Designing a minibinder against a Marivirga DUF6438 protein

The surface that this binder covers, on a DUF6438 domain-containing protein from Marivirga, is mostly loops. One is rich in cysteine and proline, another is polar, and a third mixes hydrophobic residues with an aspartate. Part of a helix also lines the site.

Target sequence: MNIMKYNFYSFALVLLFLMSCKTSSSSTSAQKAEEIFSLNTTSCMGPCPVFELSLYGDKSLVFNGKENTEVSGKHEVVLTDEQFEALLGIIESADWLSLDNEYKTNMMDLPTQKFTYNRKGISKNVSRYGAGPESIANMSDTILTFVQEQVFNK

Starting binder, 87 residues: MRLLKAMAWYDEDEGETAYALRVELPDGEVKQVYPRESEAPPEVRKYVDGPPEEVPESLEEFILKMPNKKQDYLRLYRSWLRYNGLL

In silico complex, binder last:
């Protein structure tokens, strides 16, 4: 019977999915500190840098320079206290709670900059395609410059 | 070689026009180069803001010889941002 076969396969799929969810819901003390900030950028028509950056509460930094960066490829480091505080200072120069989730302009061929911020009880995602307040307009360039020069000595 | 897009902006740090040229190579790989106007064949200007098209062999040879300017990219990027009112 096609109907009984269909229901049996559908039931089995749901059960497997539920078992997977239960297993994956386990937390472990071995997990890294939470990601407190990330920045991901896309290509553009100009010479825009394309990179991915993640900062964690344990002061670890993951950087992946993809295009038009002095530092190429994936790098993982633990920041010094001074580097971590300086980078956090740049990030927290923006008032994340007050930002919109999206900033857009009609200009073509700009990069998209995607920020996540998770600290001090704030959880924010911001997608910027040009526009936006001055506090985030320069943030990508400032962060990239700091990381390449002060963390990777480029 | 097929030129997919060309644009120009004034690089105030260098005091001349910069180009961005995006091309598709015969193998389908995309390459993007940023010659200064003083470095580029004069015909490059004709392609700015134009449709995608095949380029003459002389322009293809120029684009293939363009060096990687990794150490210059942040300064050049800032000039592009300023020109577009984003900095």
């Amino acid at each position: 019977m096609n109907i009984m076969k269909y229901n049996f396969y559908s039931f089995a799929l749901v059960l497997l999915f539920l078992m997977s969810c239960k297993t994956s819901s386990s937390s472990t003390s071995a997990q890294k500190a939470e990601e407190i900030f990330s920045l991901n950028t896309t290509s553009c028509m100009g010479p825009c840098p394309v990179f991915e950056l993640s900062l964690y509460g344990d002061k670890s930094l993951v950087f992946n320079g993809k295009e038009n960066t002095e530092v190429s490829g994936k790098h993982e480091v633990v920041l010094t206290d001074e580097q971590f505080e300086a980078l956090l200072g740049i990030i927290e120069s923006a008032d994340w709670l007050s930002l919109d989730n999206e900033y857009k302009t009609n200009m073509m061929d700009l990069p998209t900059q995607k920020f996540t911020y998770n600290r001090k009880g704030i959880s924010k995602n911001v997608s910027r395609y040009g526009a936006g307040p001055e506090s985030i307009a320069n943030m990508s360039d400032t962060i990239l410059t700091f990381v390449q020069e002060q963390v990777f000595n480029k | 070689m097929r030129l997919l897009k060309a644009m120009a902006w004034y690089d105030e740090d260098e005091g001349e026009t910069a180009y961005a040229l995006r091309v598709e190579l015969p193998d389908g790989e995309v390459k993007q180069v940023y010659p200064r106007e003083s470095e580029a064949p004069p015909e490059v200007r004709k392609y700015v803001d134009g449709p995608p098209e095949e380029v003459p062999e002389s322009l293809e040879e120029f684009i293939l010889k363009m060096p990687n300017k990794k150490q210059d990219y942040l300064r050049l990027y800032r000039s592009w941002l300023r020109y577009n009112g984003l900095l």

At the start, the binder's strands and third helix meet the target's Cys44 to Pro49 loop. That helix also reaches target Asn68, Met107, Asp141 and Leu144. All structures and effects on binding described here are computed predictions, not laboratory measurements. Each candidate is made from the baseline, the best design so far, and compared with it.

What does N84R do, near the end of the binder's third helix?

Result: It is predicted to improve binding greatly. Asn84 rests against target Met107. Arginine keeps that contact and adds a hydrogen bond to the backbone of target Met108, probably thanks to its longer reach. N84R enters the baseline.

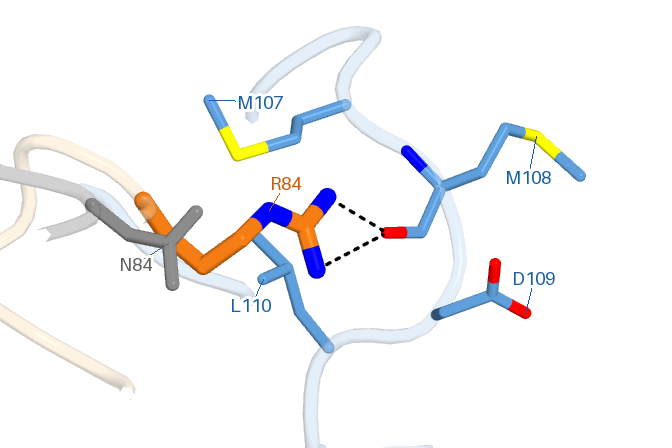
N84R beside target Met107 to Leu110, with the old side chain gray, the new one orange and target residues blue. Each close-up shows one of several predicted models, with close polar atoms joined by dashes; the description keeps to bonds found in a majority of the models.

How does the binder fare with Q32R, R78K and L86K together?

Result: The modelled interaction gets much weaker. On the third strand, Gln32 hydrogen-bonds to the backbone of target Cys44 and Met45, bonds that arginine trades for a salt bridge with target Glu67. Lys78 lies against target Asp141, while Lys86 loses leucine's contacts with target Leu110 and Gly130. Packing around target Met45 also thins, but no single substitution can be blamed.

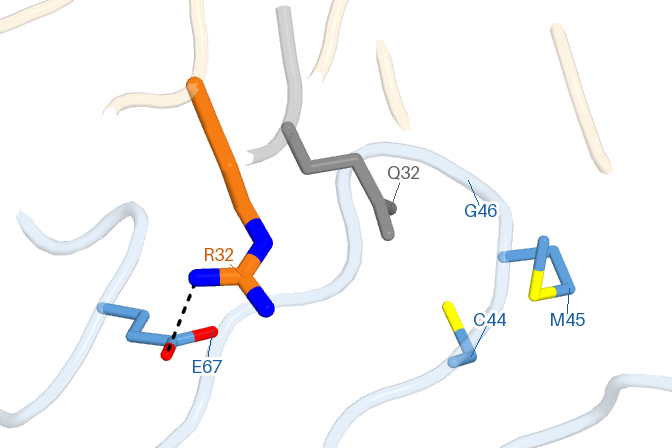
Q32R with target Cys44, Met45, Gly46 and Glu67.

What about E24Q, Y34Q and W80L?

Result: This set is expected to hurt badly, and the binder can no longer be placed reliably. Glu24 has no lasting target contact, but the rings of Tyr34 and Trp80 both cover target Gly46 and Pro47. Losing those broad surfaces is a plausible cause.

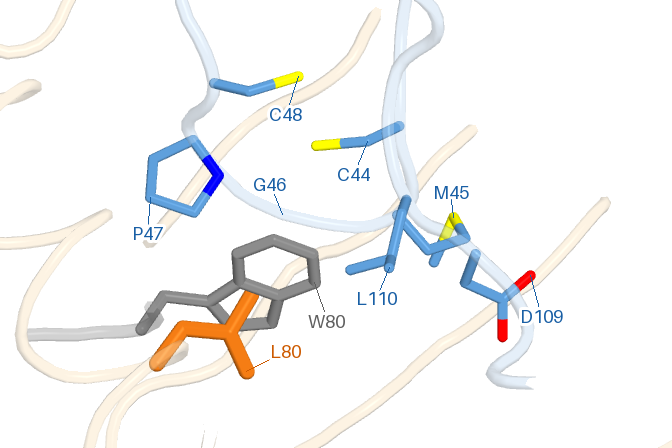
W80L with target Cys44 to Cys48, Asp109 and Leu110.

Does E53Q, in a binder loop, make a difference?

Result: Predicted binding is about the same. Neither side chain engages the target steadily, and the baseline keeps Glu53.

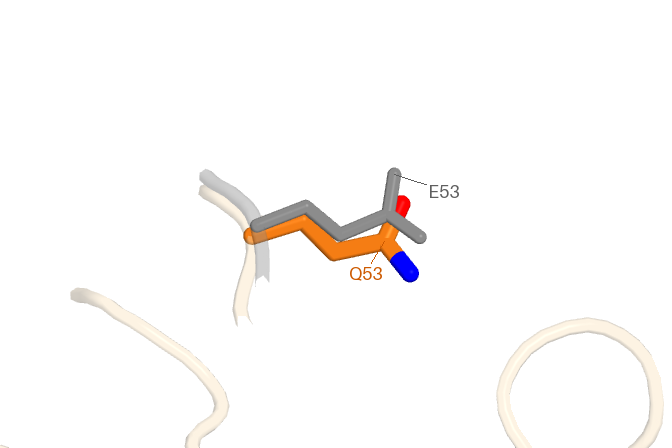
E53Q, with no target residue near enough to draw.

What follows from combining A18N, E60L and Y73S?

Result: The modelled interaction gets stronger. In the third helix, Ser73 keeps tyrosine's contact with target Asn68 and adds a hydrogen bond to its backbone. Binder Gln32 and Leu74 gain packing against target Met45 and Thr145, respectively. Positions 18 and 60 make no steady target contact before or after, though indirect effects remain possible. All three substitutions are carried forward.

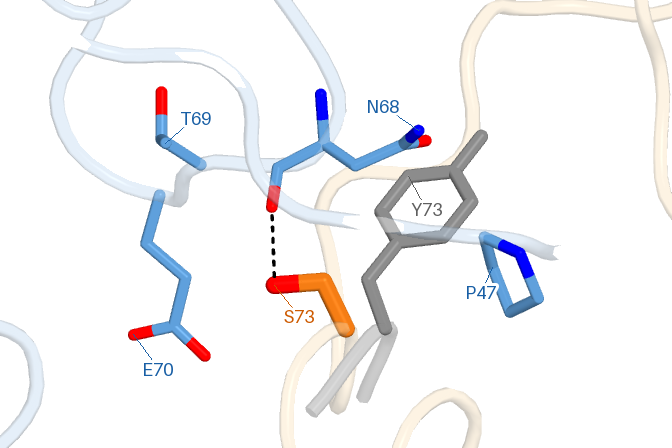
Y73S with target Pro47, Asn68, Thr69 and Glu70.

And P67L, in the binder's second helix?

Result: It is predicted to impair binding. Neither residue holds a contact with the target, yet binder Gln32 and Ser73 lose hydrogen bonds to the backbone of target Met45 and Asn68. Replacing proline may shift how the binder sits.

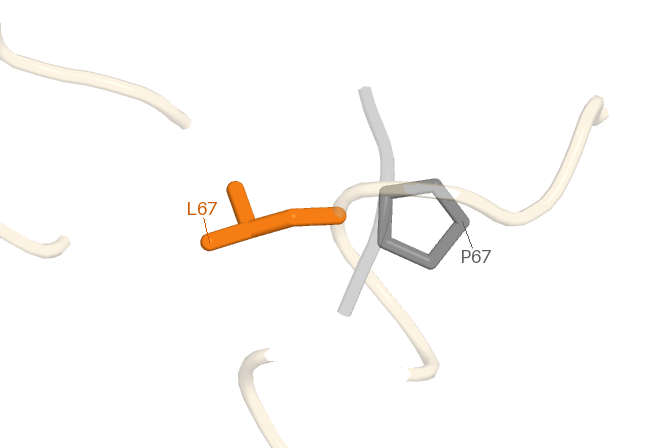
P67L, with no target residue close enough to show.

Where do Q32E, K70L and R84Q take the design?

Result: They are expected to hurt severely, leaving no trustworthy model of the complex. Lys70 only grazes the target, whereas Gln32 bonds to the target backbone from Cys44 to Gly46, and Arg84 to that of Met108. Glutamate lacks glutamine's hydrogen bond donor, and glutamine lacks arginine's reach, so either change could contribute.

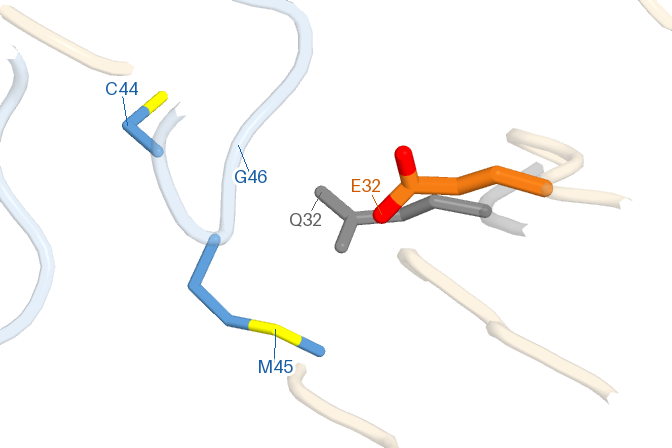
Q32E with target Cys44, Met45 and Gly46.

What happens with L76M, in the third helix?

Result: The modelled interaction is essentially unchanged. Methionine, also hydrophobic, sits against target Pro47 as leucine does. The baseline retains Leu76.

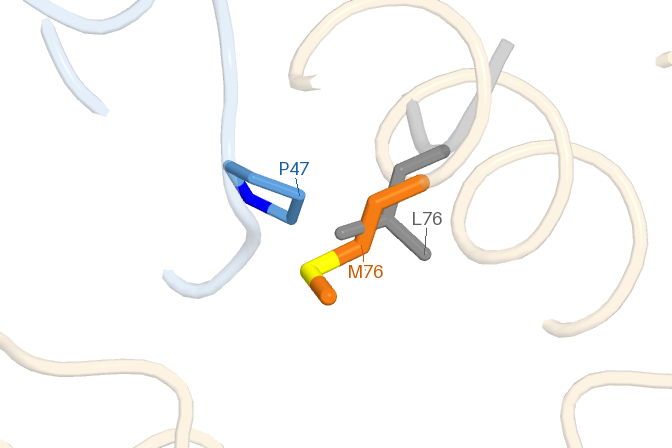
L76M beside target Pro47.

How do M7L, Y34M and S73T work together?

Result: They are predicted to impair binding sharply. Leu7 still touches target Met45, and Thr73 extends its contacts to target Thr69 and Glu70. Met34, however, keeps only target Pro47, losing tyrosine's packing and hydrogen bond at Gly46. Binder Lys5 also loses its salt bridge with target Asp109. Added contacts in one place do not guarantee a better design.

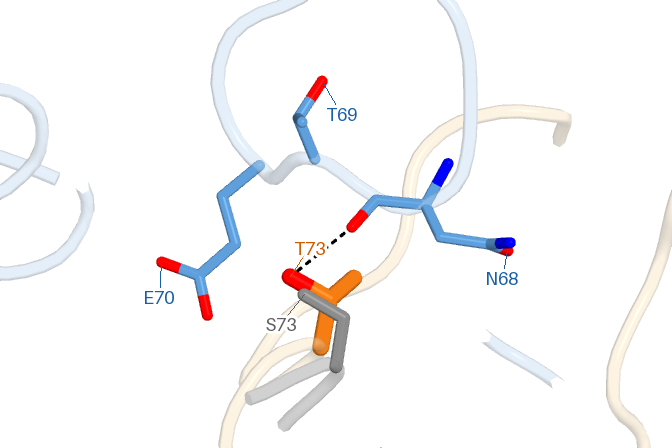
S73T with target Asn68, Thr69 and Glu70.

What should we expect from L21A, R78L and L87H?

Result: Predicted binding is far weaker, with no dependable placement of the binder. Leu21 and Leu87 only brush the target, but Arg78 forms a salt bridge with target Asp141 that leucine cannot make. That loss may matter, as may shrinking a hydrophobic residue in the binder's second strand.

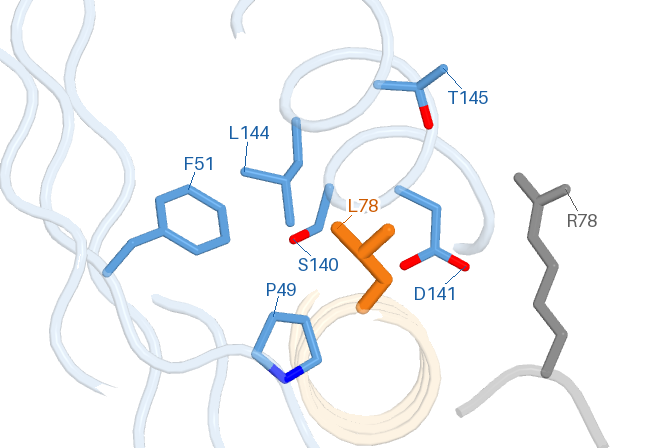
R78L laid onto the baseline's pose, with target residues including Pro49, Asp141, Leu144 and Thr145.

Suppose the substitutions are Y34W, Y77R and R84Y. What then?

Result: The modelled interaction weakens greatly. Trp34 bonds to the target backbone at Met45 instead of Gly46. Arg77 gains a salt bridge with target Asp141 but gives up Pro47, and Tyr84 touches target Met107 without arginine's bond to Met108. Their separate effects cannot be untangled.

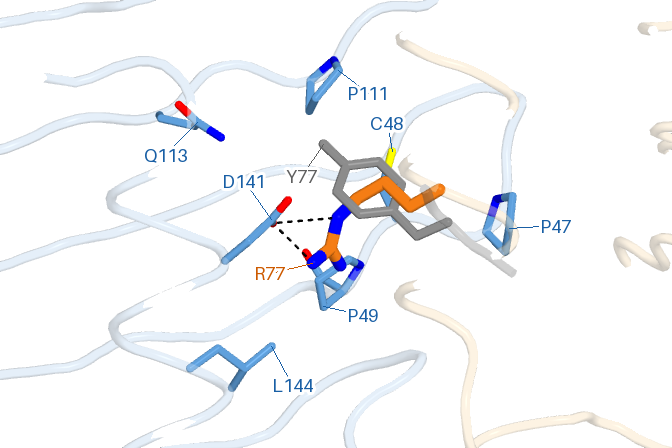
Y77R with target residues including Pro47, Cys48, Pro49 and Asp141.

What does K5Y do on the first strand?

Result: It is expected to hurt. Tyrosine gains hydrogen bonds to the backbone of target Cys44 and Met45 but forfeits lysine's salt bridge with target Asp109. Binder Gln32 loses its bond to Cys44, and binder Ala20 and Arg22 come off Met45, so the new bonds seem to displace existing contacts.

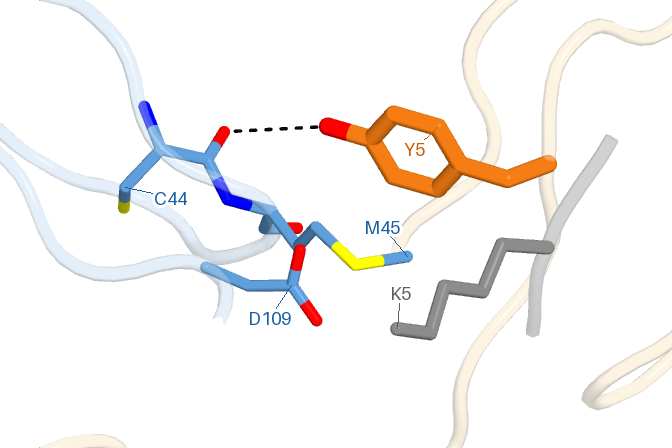
K5Y with target Cys44, Met45 and Asp109.

How about L21V, on the second strand?

Result: Binding is predicted to stay much as it is. Both hydrophobic side chains make only glancing contact with target Met45, and Leu21 stays.

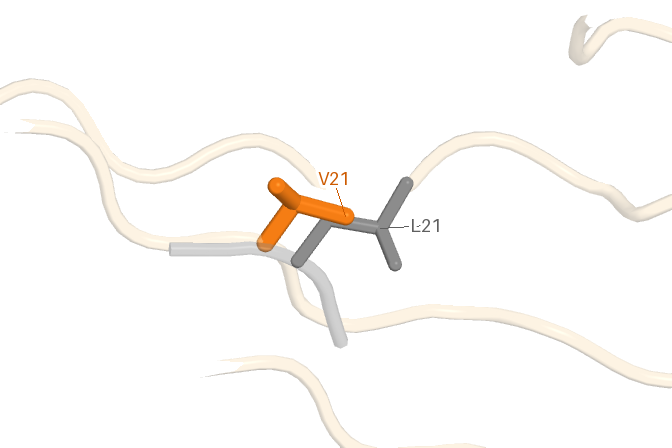
L21V, with no target residue within drawing range.

What comes of Y34F, P67L and S73Y together?

Result: They are predicted to improve binding, and this candidate becomes the baseline. Phe34 loses the hydrogen bond to target Gly46 but keeps a ring against Pro47 and reaches Asn68. Tyr73 gives up serine's bond to target Asn68, lies along Asn68 to Glu70, and makes a backbone hydrogen bond with Glu70. Binder Arg22 leaves target Met45 and pairs with Glu67, while binder Lys5 loses its salt bridge. Since P67L alone is unfavorable, its effect is either outweighed or altered here.

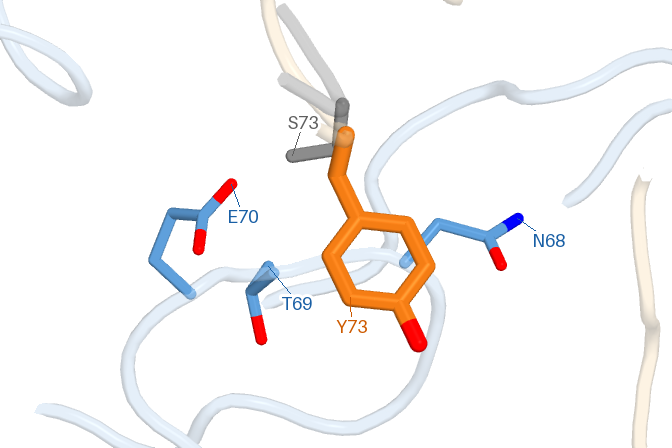
S73Y with target Asn68, Thr69 and Glu70.

How does L76K compare with this baseline?

Result: The modelled interaction gets far weaker. Lysine still touches target Pro47, but binder Arg84 loses its hydrogen bond and salt bridge to target Asp109, and binder Met7 leaves target Gly46. With leucine and methionine both tolerated earlier, a charge beside the nonpolar proline ring is the likely problem.

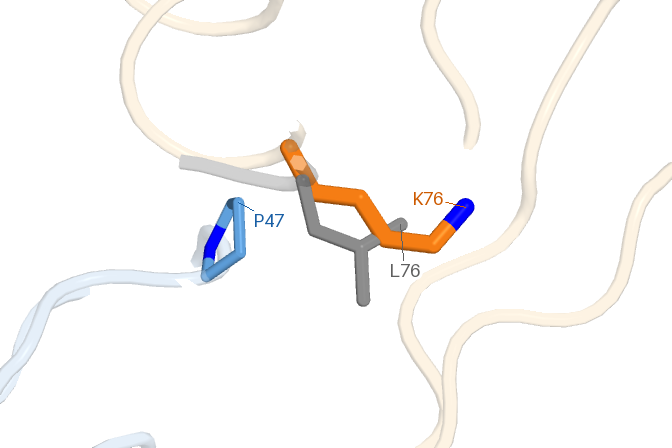
L76K beside target Pro47.

What is the effect of R84E?

Result: It is expected to hurt a great deal. Arg84 lies against target Met107, bonds to the backbone of Met108 and Asp109, and pairs with Asp109's charge. Glutamate merely skims Met107, probably because it is shorter, cannot donate those bonds and is repelled by the aspartate.

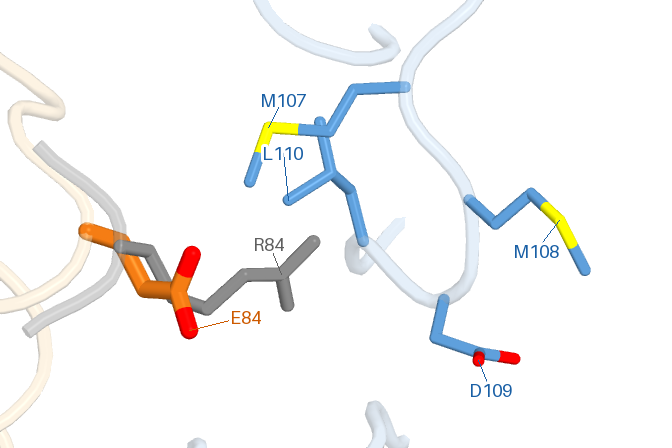
R84E with target Met107 to Leu110.

The best design overall is the candidate that adds Y34F, P67L and S73Y. It differs from the start by A18N, Y34F, E60L, P67L and N84R, with position 73 back at tyrosine. Its interface is confidently modelled, and its predicted binding is far better than the starting binder's.

Final sequence: MRLLKAMAWYDEDEGETNYALRVELPDGEVKQVFPRESEAPPEVRKYVDGPPEEVPESLLEFILKMLNKKQDYLRLYRSWLRYRGLL

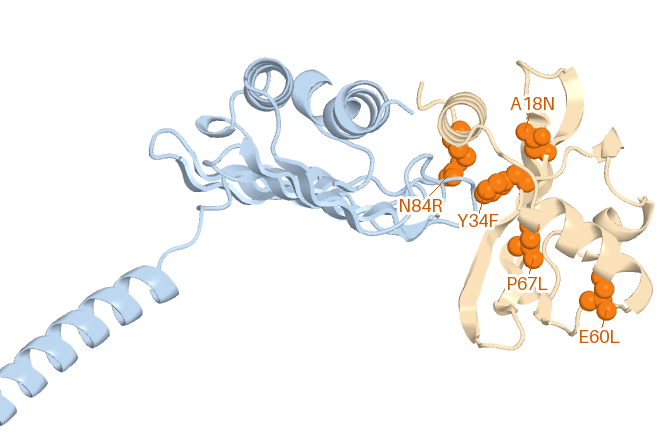
The final complex, with the target pale blue, the binder pale orange and side chains that differ from the start as orange spheres.

So what does this target want from a binder? The predictions most clearly favor arginine at binder position 84, a long, positive hydrogen bond donor facing target Met107 to Asp109. They also favor a hydrophobic residue, leucine or methionine, at binder position 76 against target Pro47, and lysine over tyrosine at binder position 5.

With less certainty, because the evidence comes from combined substitutions, they favor binder Gln32 bonding to the backbone around target Met45, aromatic cover of the target's cysteine and proline loop by binder Phe34, Tyr77 and Trp80, and binder Arg78 paired with target Asp141. Binder position 73 can carry serine or tyrosine against target Asn68, depending on its companions. The predictions argue against an acid at position 84, lysine at position 76, and combinations that strip away the binder's aromatic cover or Gln32's hydrogen bonds to the target backbone.